The target is the bacterial addiction module toxin RelE.

Target sequence: MTLPKKEDYIFYQGEKFQVEFYFTKTGKMPAKEYLEKESLDVQVKLAALVKYIADYGRLYDITKFRKVDSRDNIFEFKPVNHRFFSFFYKGRKIIITNAYMKKSQKVSKGDLEKARNMKKAYADRIKGGIYYEKN

Starting nanobody, numbered sequentially along its chain: QWQLVESGGGLVQAGGSLRLSCTASGFTFSRYYMGWYRQTAGNEREWVALINNPGNALYADSVKGRFTISRDNAKNTVYLQMNSLKPEDTAVYYCTAARGIDILFGKAYWGQGTPVTVSS

Here is the predicted structure of the unmutated complex.
């Protein structure tokens, strides 16, 4: 198993935040893999939202970006009809976990639970010193 | 060392057509998004068109319906077919390459540019 390098998991380094894709213990990046299969329109629109939040630190338009889970502080980017779950982390980081295509007005509970689990896994692996490659 | 070499620029009358080419080397072309930007004097570089690995394309509104981007992975070449040219299309056109959507952040390899002049 080979962990991803910075050029693979860093989506955008902004003035206020670094935005990353979460990667599993086997090096898979669920949100990145989802994004690469989507139309260029979705990719461009997500990139614009990511750039704005990473450079300016916030985006007040809830049709574009909002908190969806107050218990675990999970947020979502909303390009077109797709939803990318994310969380903020210390060190000025935003971690994008997973994504789904919206089929109803309700948040997908299964996909939200995946995001919660990935946030827990991220935090545990950071605490154990096994998430990022050592220098 | 990577390289991007544009060609096909020149002078053309309004309503005319030009085809720009950009030949790439020094990286795995089929893994890169390719794109075109343009710059008029005194202005910022402006995105024009983008094509991903499988060949799906996206265009700026100002050129949609008139310009077509395409790629030939066997020749490591990206093209911009520019039809129904207007004087406002006059600019230096830059070929760009990036892994994935970094191209939209300007985090890309940039060619030297090829000038296009559209006379009225």
């Amino acid at each position: 198993m080979t962990l991803p390098k910075k050029e693979d998991y860093i989506f955008y380094q902004g003035e206020k935040f670094q935005v990353e894709f979460y990667f599993t213990k086997t090096g898979k990046m669920p949100a990145k893999e989802y994004l690469e299969k989507e139309s260029l329109d979705v990719q461009v629109k997500l990139a614009a939202l990511v750039k704005y939040i990473a450079d300016y630190g916030r985006l007040y338009d809830i049709t574009k970006f909002r908190k969806v889970d107050s218990r675990d502080n999970i947020f979502e980017f909303k390009p077109v009809n797709h939803r990318f779950f994310s969380f903020f982390y210390k060190g000025r980081k935003i971690i994008i976990t997973n994504a789904y295509m919206k089929k109803s007005q309700k948040v997908s509970k299964g996909d939200l639970e995946k995001a919660r689990n990935m946030k827990k896994a991220y935090a545990d692996r950071i605490k154990g010193g096994i998430y990022y490659e050592k220098n | 060392q990577w390289q991007l070499v544009e060609s096909g620029g020149g002078l053309v009358q309004a309503g005319g057509s030009l085809r720009l080419s950009c030949t790439a080397s020094g990286f795995t072309f089929s893994r890169y998004y390719m794109g075109w930007y343009r710059q008029t004097a005194g202005n910022e570089r402006e995105w024009v068109a983008l094509i991903n690995n499988p060949g799906n394309a996206l265009y700026a509104d100002s050129v949609k319906g008139r310009f077509t981007i395409s790629r030939d992975n066997a020749k490591n070449t990206v093209y911009l077919q520019m039809n129904s040219l207007k004087p406002e299309d006059t600019a230096v056109y830059y070929c760009t390459a990036a892994r994935g959507i970094d191209i939209l952040f300007g985090k890309a390899y940039w060619g030297q540019g090829t000038p296009v002049t559209v006379s009225s």

All structures and changes in binding described here are predicted by computation, not measured.

The first mutant combines N56I in the binder's CDR2 loop with I101L in CDR3, and predicted binding is essentially unchanged. Position 56 only grazes target L40 either way. L101 keeps target F11 and Q43 but trades A47 for F21 and L35. The pose shifts, bringing binder L104 against target Q43 and A47 while binder Y33 loses its hydrogen bond to Q43. Gains and losses may cancel, and the starting design remains the baseline.

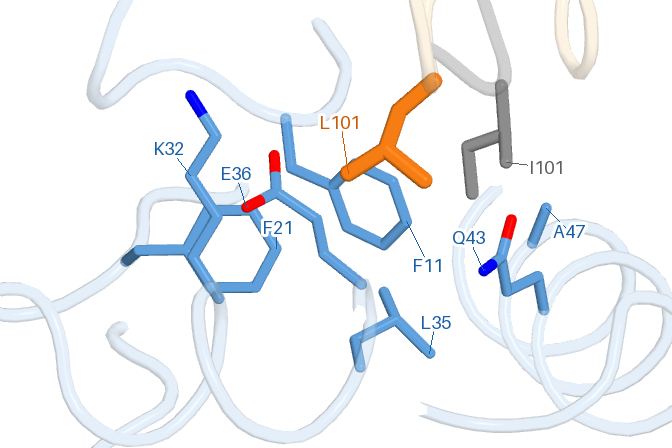
I101L near target F11, F21, L35 and Q43, with the old side chain gray, the new one orange and target residues blue. Dashes in these pictures mark polar contacts in a single prediction; the discussion ignores those that don't recur across predictions.

Pairing N56E with K107R in CDR3 greatly improves predicted binding. Where the asparagine had little contact, the longer glutamate lies against target S39 and L40 and hydrogen-bonds to the L40 backbone. The lysine only brushed the target, whereas R107 hydrogen-bonds to the backbone of target F11. Either substitution could be responsible, and both enter the baseline.

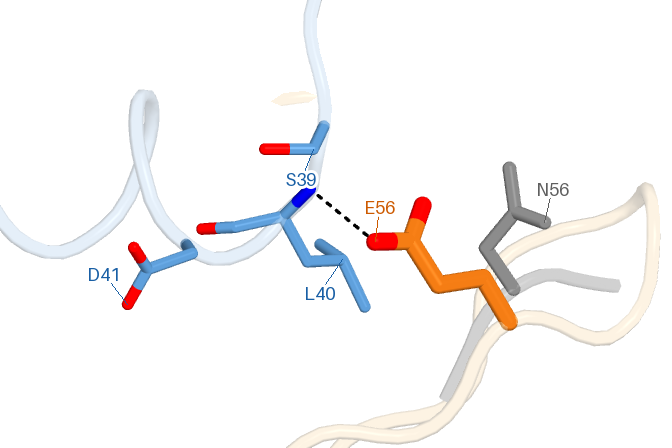
N56E beside target S39, L40 and D41.

With I101V, predicted binding stays about the same. Valine, a carbon shorter, still meets target F11, L35 and Q43 but no longer reaches F21 or K32. This largely hydrophobic patch seems to tolerate a smaller aliphatic side chain. The baseline keeps isoleucine.

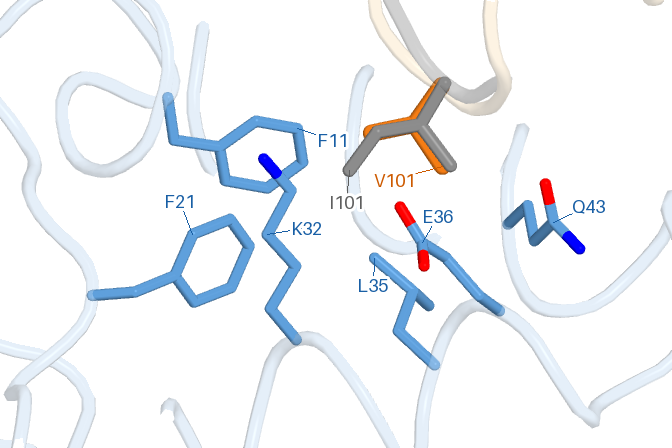
I101V among target F11, F21, K32, L35 and Q43.

A57I, in CDR2, improves predicted binding and is carried forward. Both side chains only skim target L40, so the contacts do not explain the gain. One possibility is that the larger aliphatic residue steadies the loop.

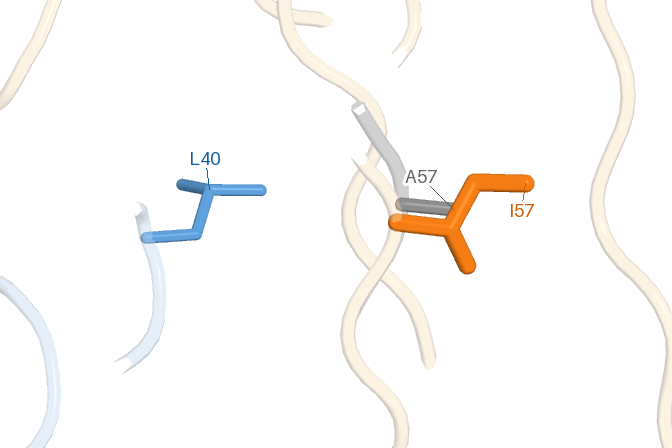
A57I next to target L40.

An aromatic ring at the same position, I57F, reduces predicted binding. Contact with target L40 remains marginal, so the added bulk buys no new interface and may fit the loop less comfortably. Isoleucine stays.

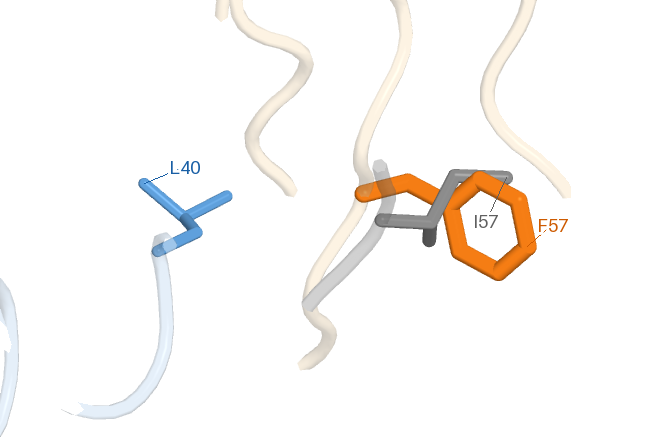
I57F next to target L40.

Predicted binding is also reduced by Y33F in CDR1. The tyrosine rests against target L40 and hydrogen-bonds to Q43. Without the hydroxyl, that bond is gone and the ring hardly meets either residue, suggesting that the polar tip helps seat it against this helix.

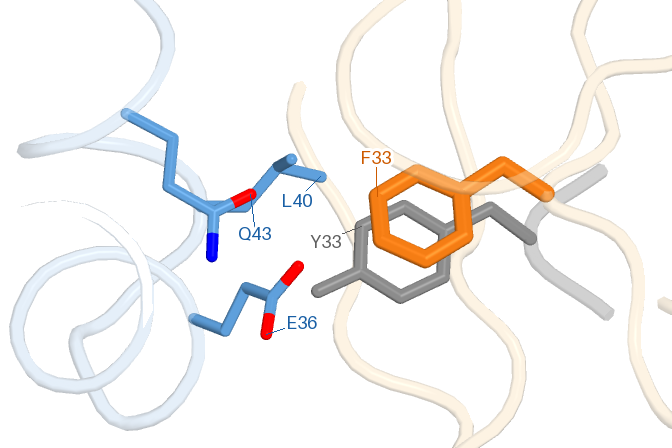
Y33F with target E36, L40 and Q43.

When Y33F comes together with F105T in CDR3, predicted binding is about level with the baseline. F33 lacks the hydrogen bond but here stays against target L40. T105 keeps target F11 and Y12 while giving up A47, and the backbone of binder L104 gains a hydrogen bond to target K51. Since Y33F alone is unfavorable, threonine appears to compensate, perhaps through that new bond. Neither substitution is kept.

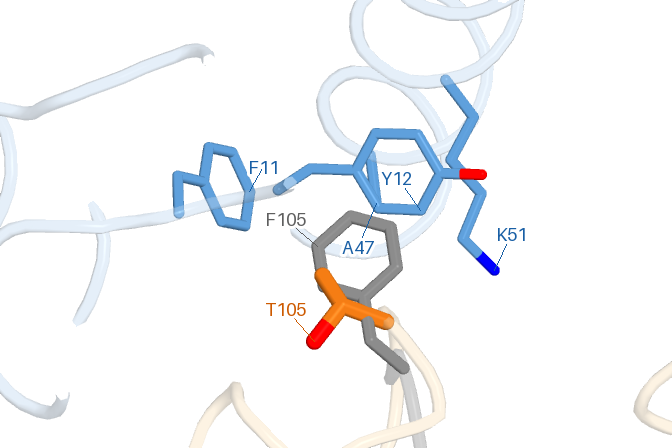
F105T with target F11, Y12, A47 and K51.

F105D reduces predicted binding. The phenylalanine sits against target F11, Y12 and A47, while aspartate retains only a faint contact with F11. Binder R107 also moves its hydrogen bond from the backbone of target F11 to that of E7. A short, charged side chain is probably a poor match for this aromatic surface.

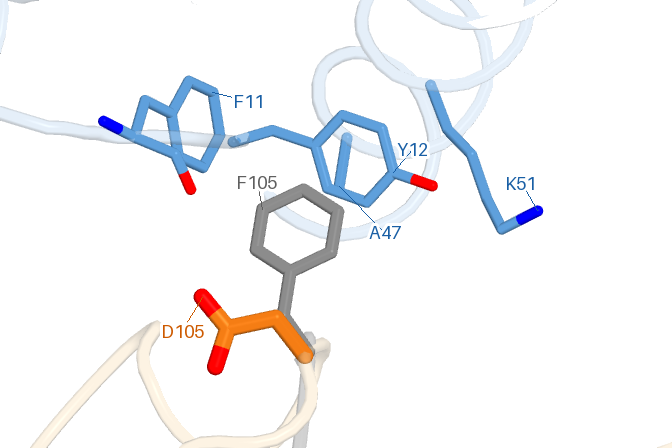
F105D with target F11, Y12, A47 and K51.

The double mutant of L50W in CDR2 and R107N has reduced predicted binding. Tryptophan makes firmer contact with target V44 than leucine did, but the binder's framework residue W47 loses its own contact there. N107 drops the hydrogen bond to target F11, although binder L104 now reaches that residue. The cost cannot be assigned to either substitution from this mutant.

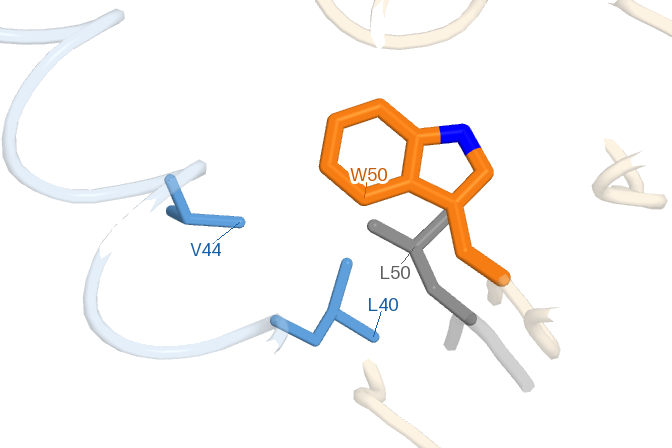
L50W near target L40 and V44.

Combining I51L in CDR2 with F105E reduces predicted binding as well. Position 51 stays at the fringe of target L40. E105 keeps target F11 and Y12 but loses A47, while binder R107 picks up target E7. Placing a carboxylate against nonpolar rings may be costly, though I51L could contribute.

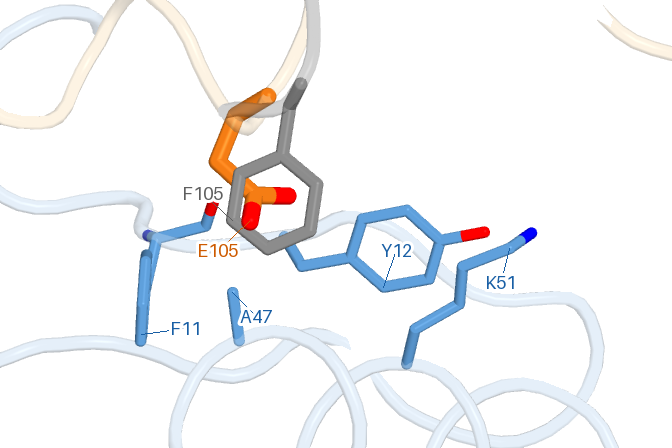
F105E with target F11, Y12, A47 and K51.

I57M leaves predicted binding effectively unchanged, and the baseline retains isoleucine. Methionine has the same glancing contact with target L40. The position seems to prefer a medium-sized hydrophobic side chain to alanine or phenylalanine, for reasons the contacts do not reveal.

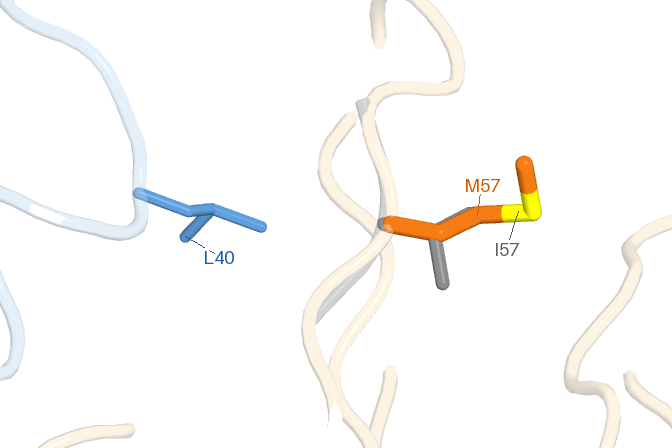
I57M next to target L40.

Enlarging the CDR1 ring with Y33W reduces predicted binding. Tryptophan contacts target L40 and Q43 but does not reproduce tyrosine's hydrogen bond. Elsewhere, binder W47 loses target V44, and binder I101 loses target F21 and K32. The larger ring may be nudging other parts of the interface apart.

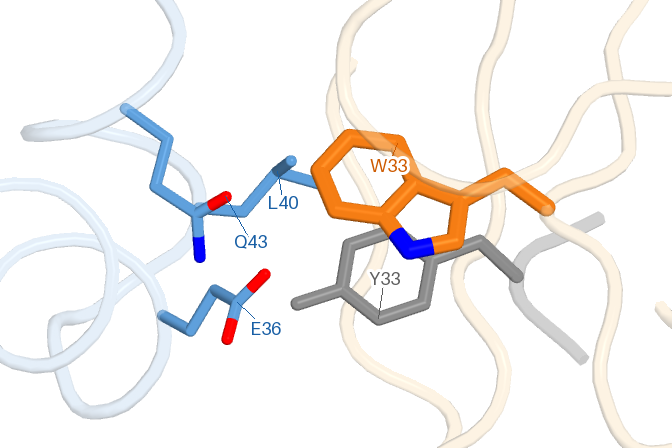
Y33W with target E36, L40 and Q43.

Predicted binding is sharply reduced by N52G in CDR2. The asparagine lies against target L40, whereas glycine has no side chain and makes no lasting contact. Glycine also frees the backbone, so a looser loop may add to the penalty.

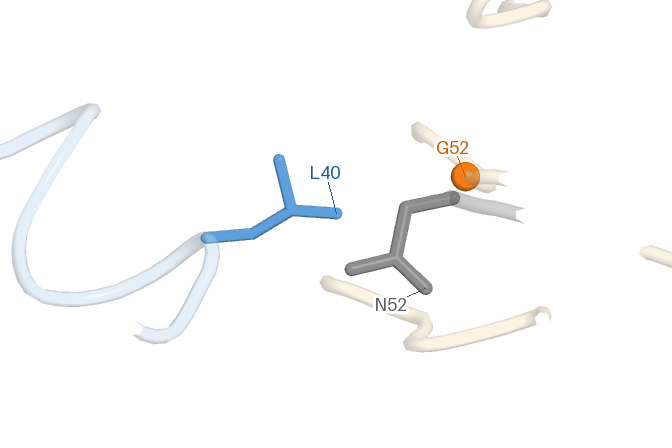
N52G next to target L40.

The CDR2 pair N53Y and I57A gives reduced predicted binding. Position 53 has no stable contact before or after, position 57 still just skims target L40, and binder I101 loses target K32. The result fits the earlier advantage of isoleucine over alanine, although N53Y may share the blame.

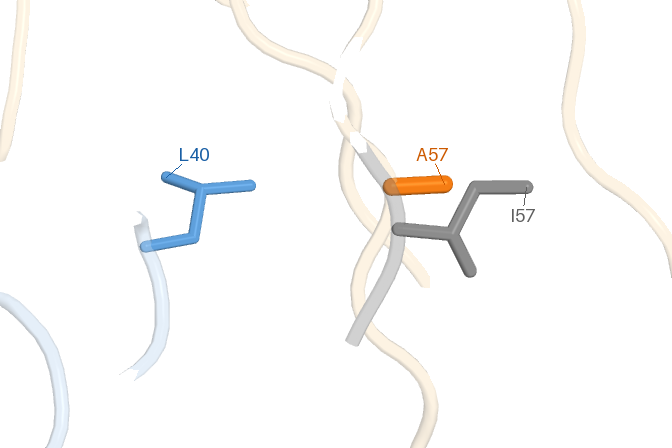
I57A next to target L40.

Trimming CDR2 with L58A greatly improves predicted binding, and this mutant becomes the baseline. Alanine contacts target L40 and V44 just as leucine did, and binder I101 loses target F11, so the contacts offer no clear explanation. Perhaps a methyl group fits against this helix with less crowding.

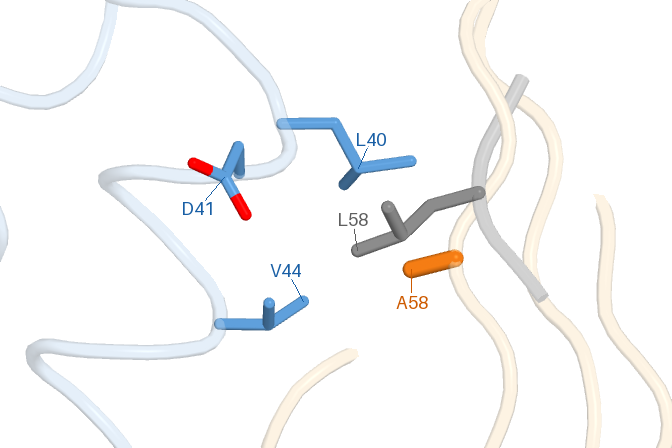
L58A facing target L40, D41 and V44.

The reversion E56N leaves predicted binding about where it was. Asparagine still meets target S39 and L40, without the backbone hydrogen bond. Binder L50 gains target L40, binder I101 exchanges target L35 for F11, and binder R107 loses the bond it makes in this baseline to the backbone of target I10. Glutamate is retained, but its hydrogen bond appears dispensable here.

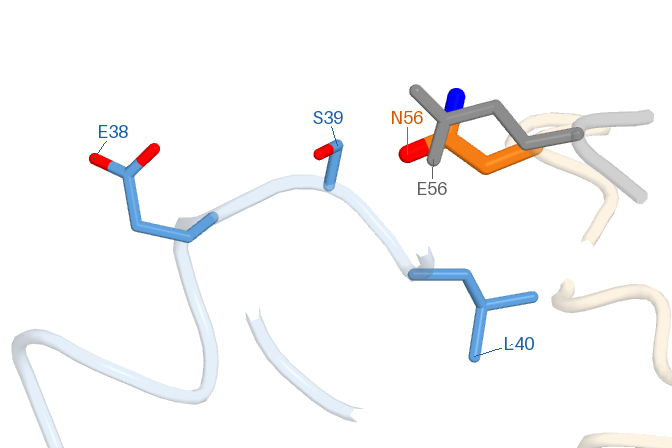
E56N beside target E38, S39 and L40.

With R107N alone, predicted binding is again largely unchanged. Asparagine gives up the hydrogen bond to target I10 and finds no other steady partner, while binder F105 gains contact with target K51. The arginine's bond may be worth little, or the new contact may offset its loss. R107 stays in the baseline.

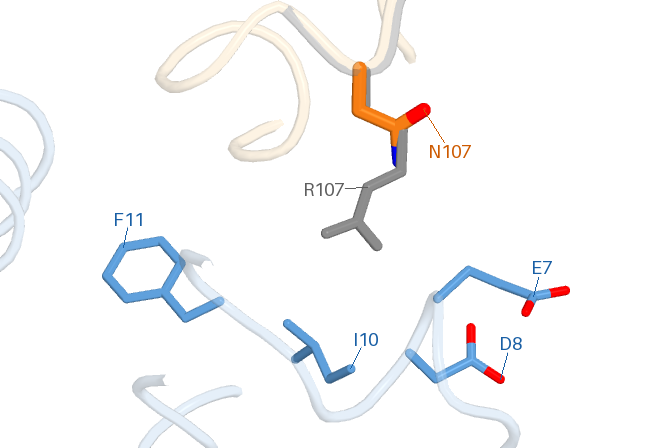
R107N near target E7, D8, I10 and F11.

F105L reduces predicted binding. Leucine preserves the contacts with target F11 and Y12 but does not reach A47, so being hydrophobic is apparently not enough. Threonine also lost A47 and was tolerated alongside Y33F, but that mutant gained a hydrogen bond to target K51 that this one lacks.

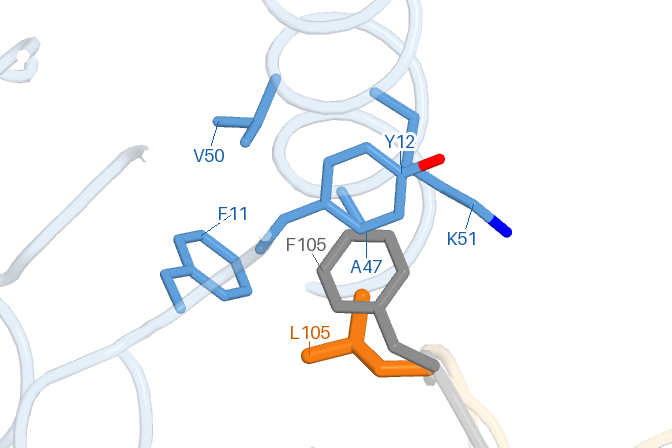
F105L with target F11, Y12, A47, V50 and K51.

The best design overall carries N56E, A57I, L58A and K107R. Its predicted binding is greatly improved over the start, and its interface is modelled with confidence.

Final sequence: QWQLVESGGGLVQAGGSLRLSCTASGFTFSRYYMGWYRQTAGNEREWVALINNPGEIAYADSVKGRFTISRDNAKNTVYLQMNSLKPEDTAVYYCTAARGIDILFGRAYWGQGTPVTVSS

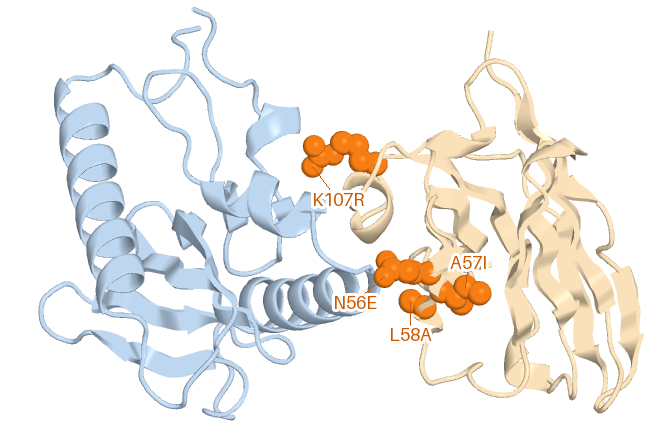
The final complex, with the target pale blue, the binder pale orange and side chains that differ from the start as orange spheres.

The predictions favor a binder that fits closely around the target helix bearing L40, Q43 and V44. That means tyrosine at binder position 33 to hydrogen-bond with target Q43, asparagine rather than glycine at 52, and a small alanine at 58, with binder W47 also resting on target V44. Binder position 57 does best with isoleucine or methionine, despite its minimal contact.

In CDR3, the predictions favor an aliphatic side chain at 101 against target L35 and Q43, and phenylalanine at 105 spanning target F11, Y12 and A47. Binder L104 lines the helix but was never varied. Binder E56 and R107 bond to the target's backbone and help when introduced together, yet either can become asparagine in the final design with little predicted effect. The choices to avoid are phenylalanine or tryptophan as a lone substitution at 33, glycine at 52, phenylalanine at 57, leucine at 58, and leucine or an acidic side chain at 105.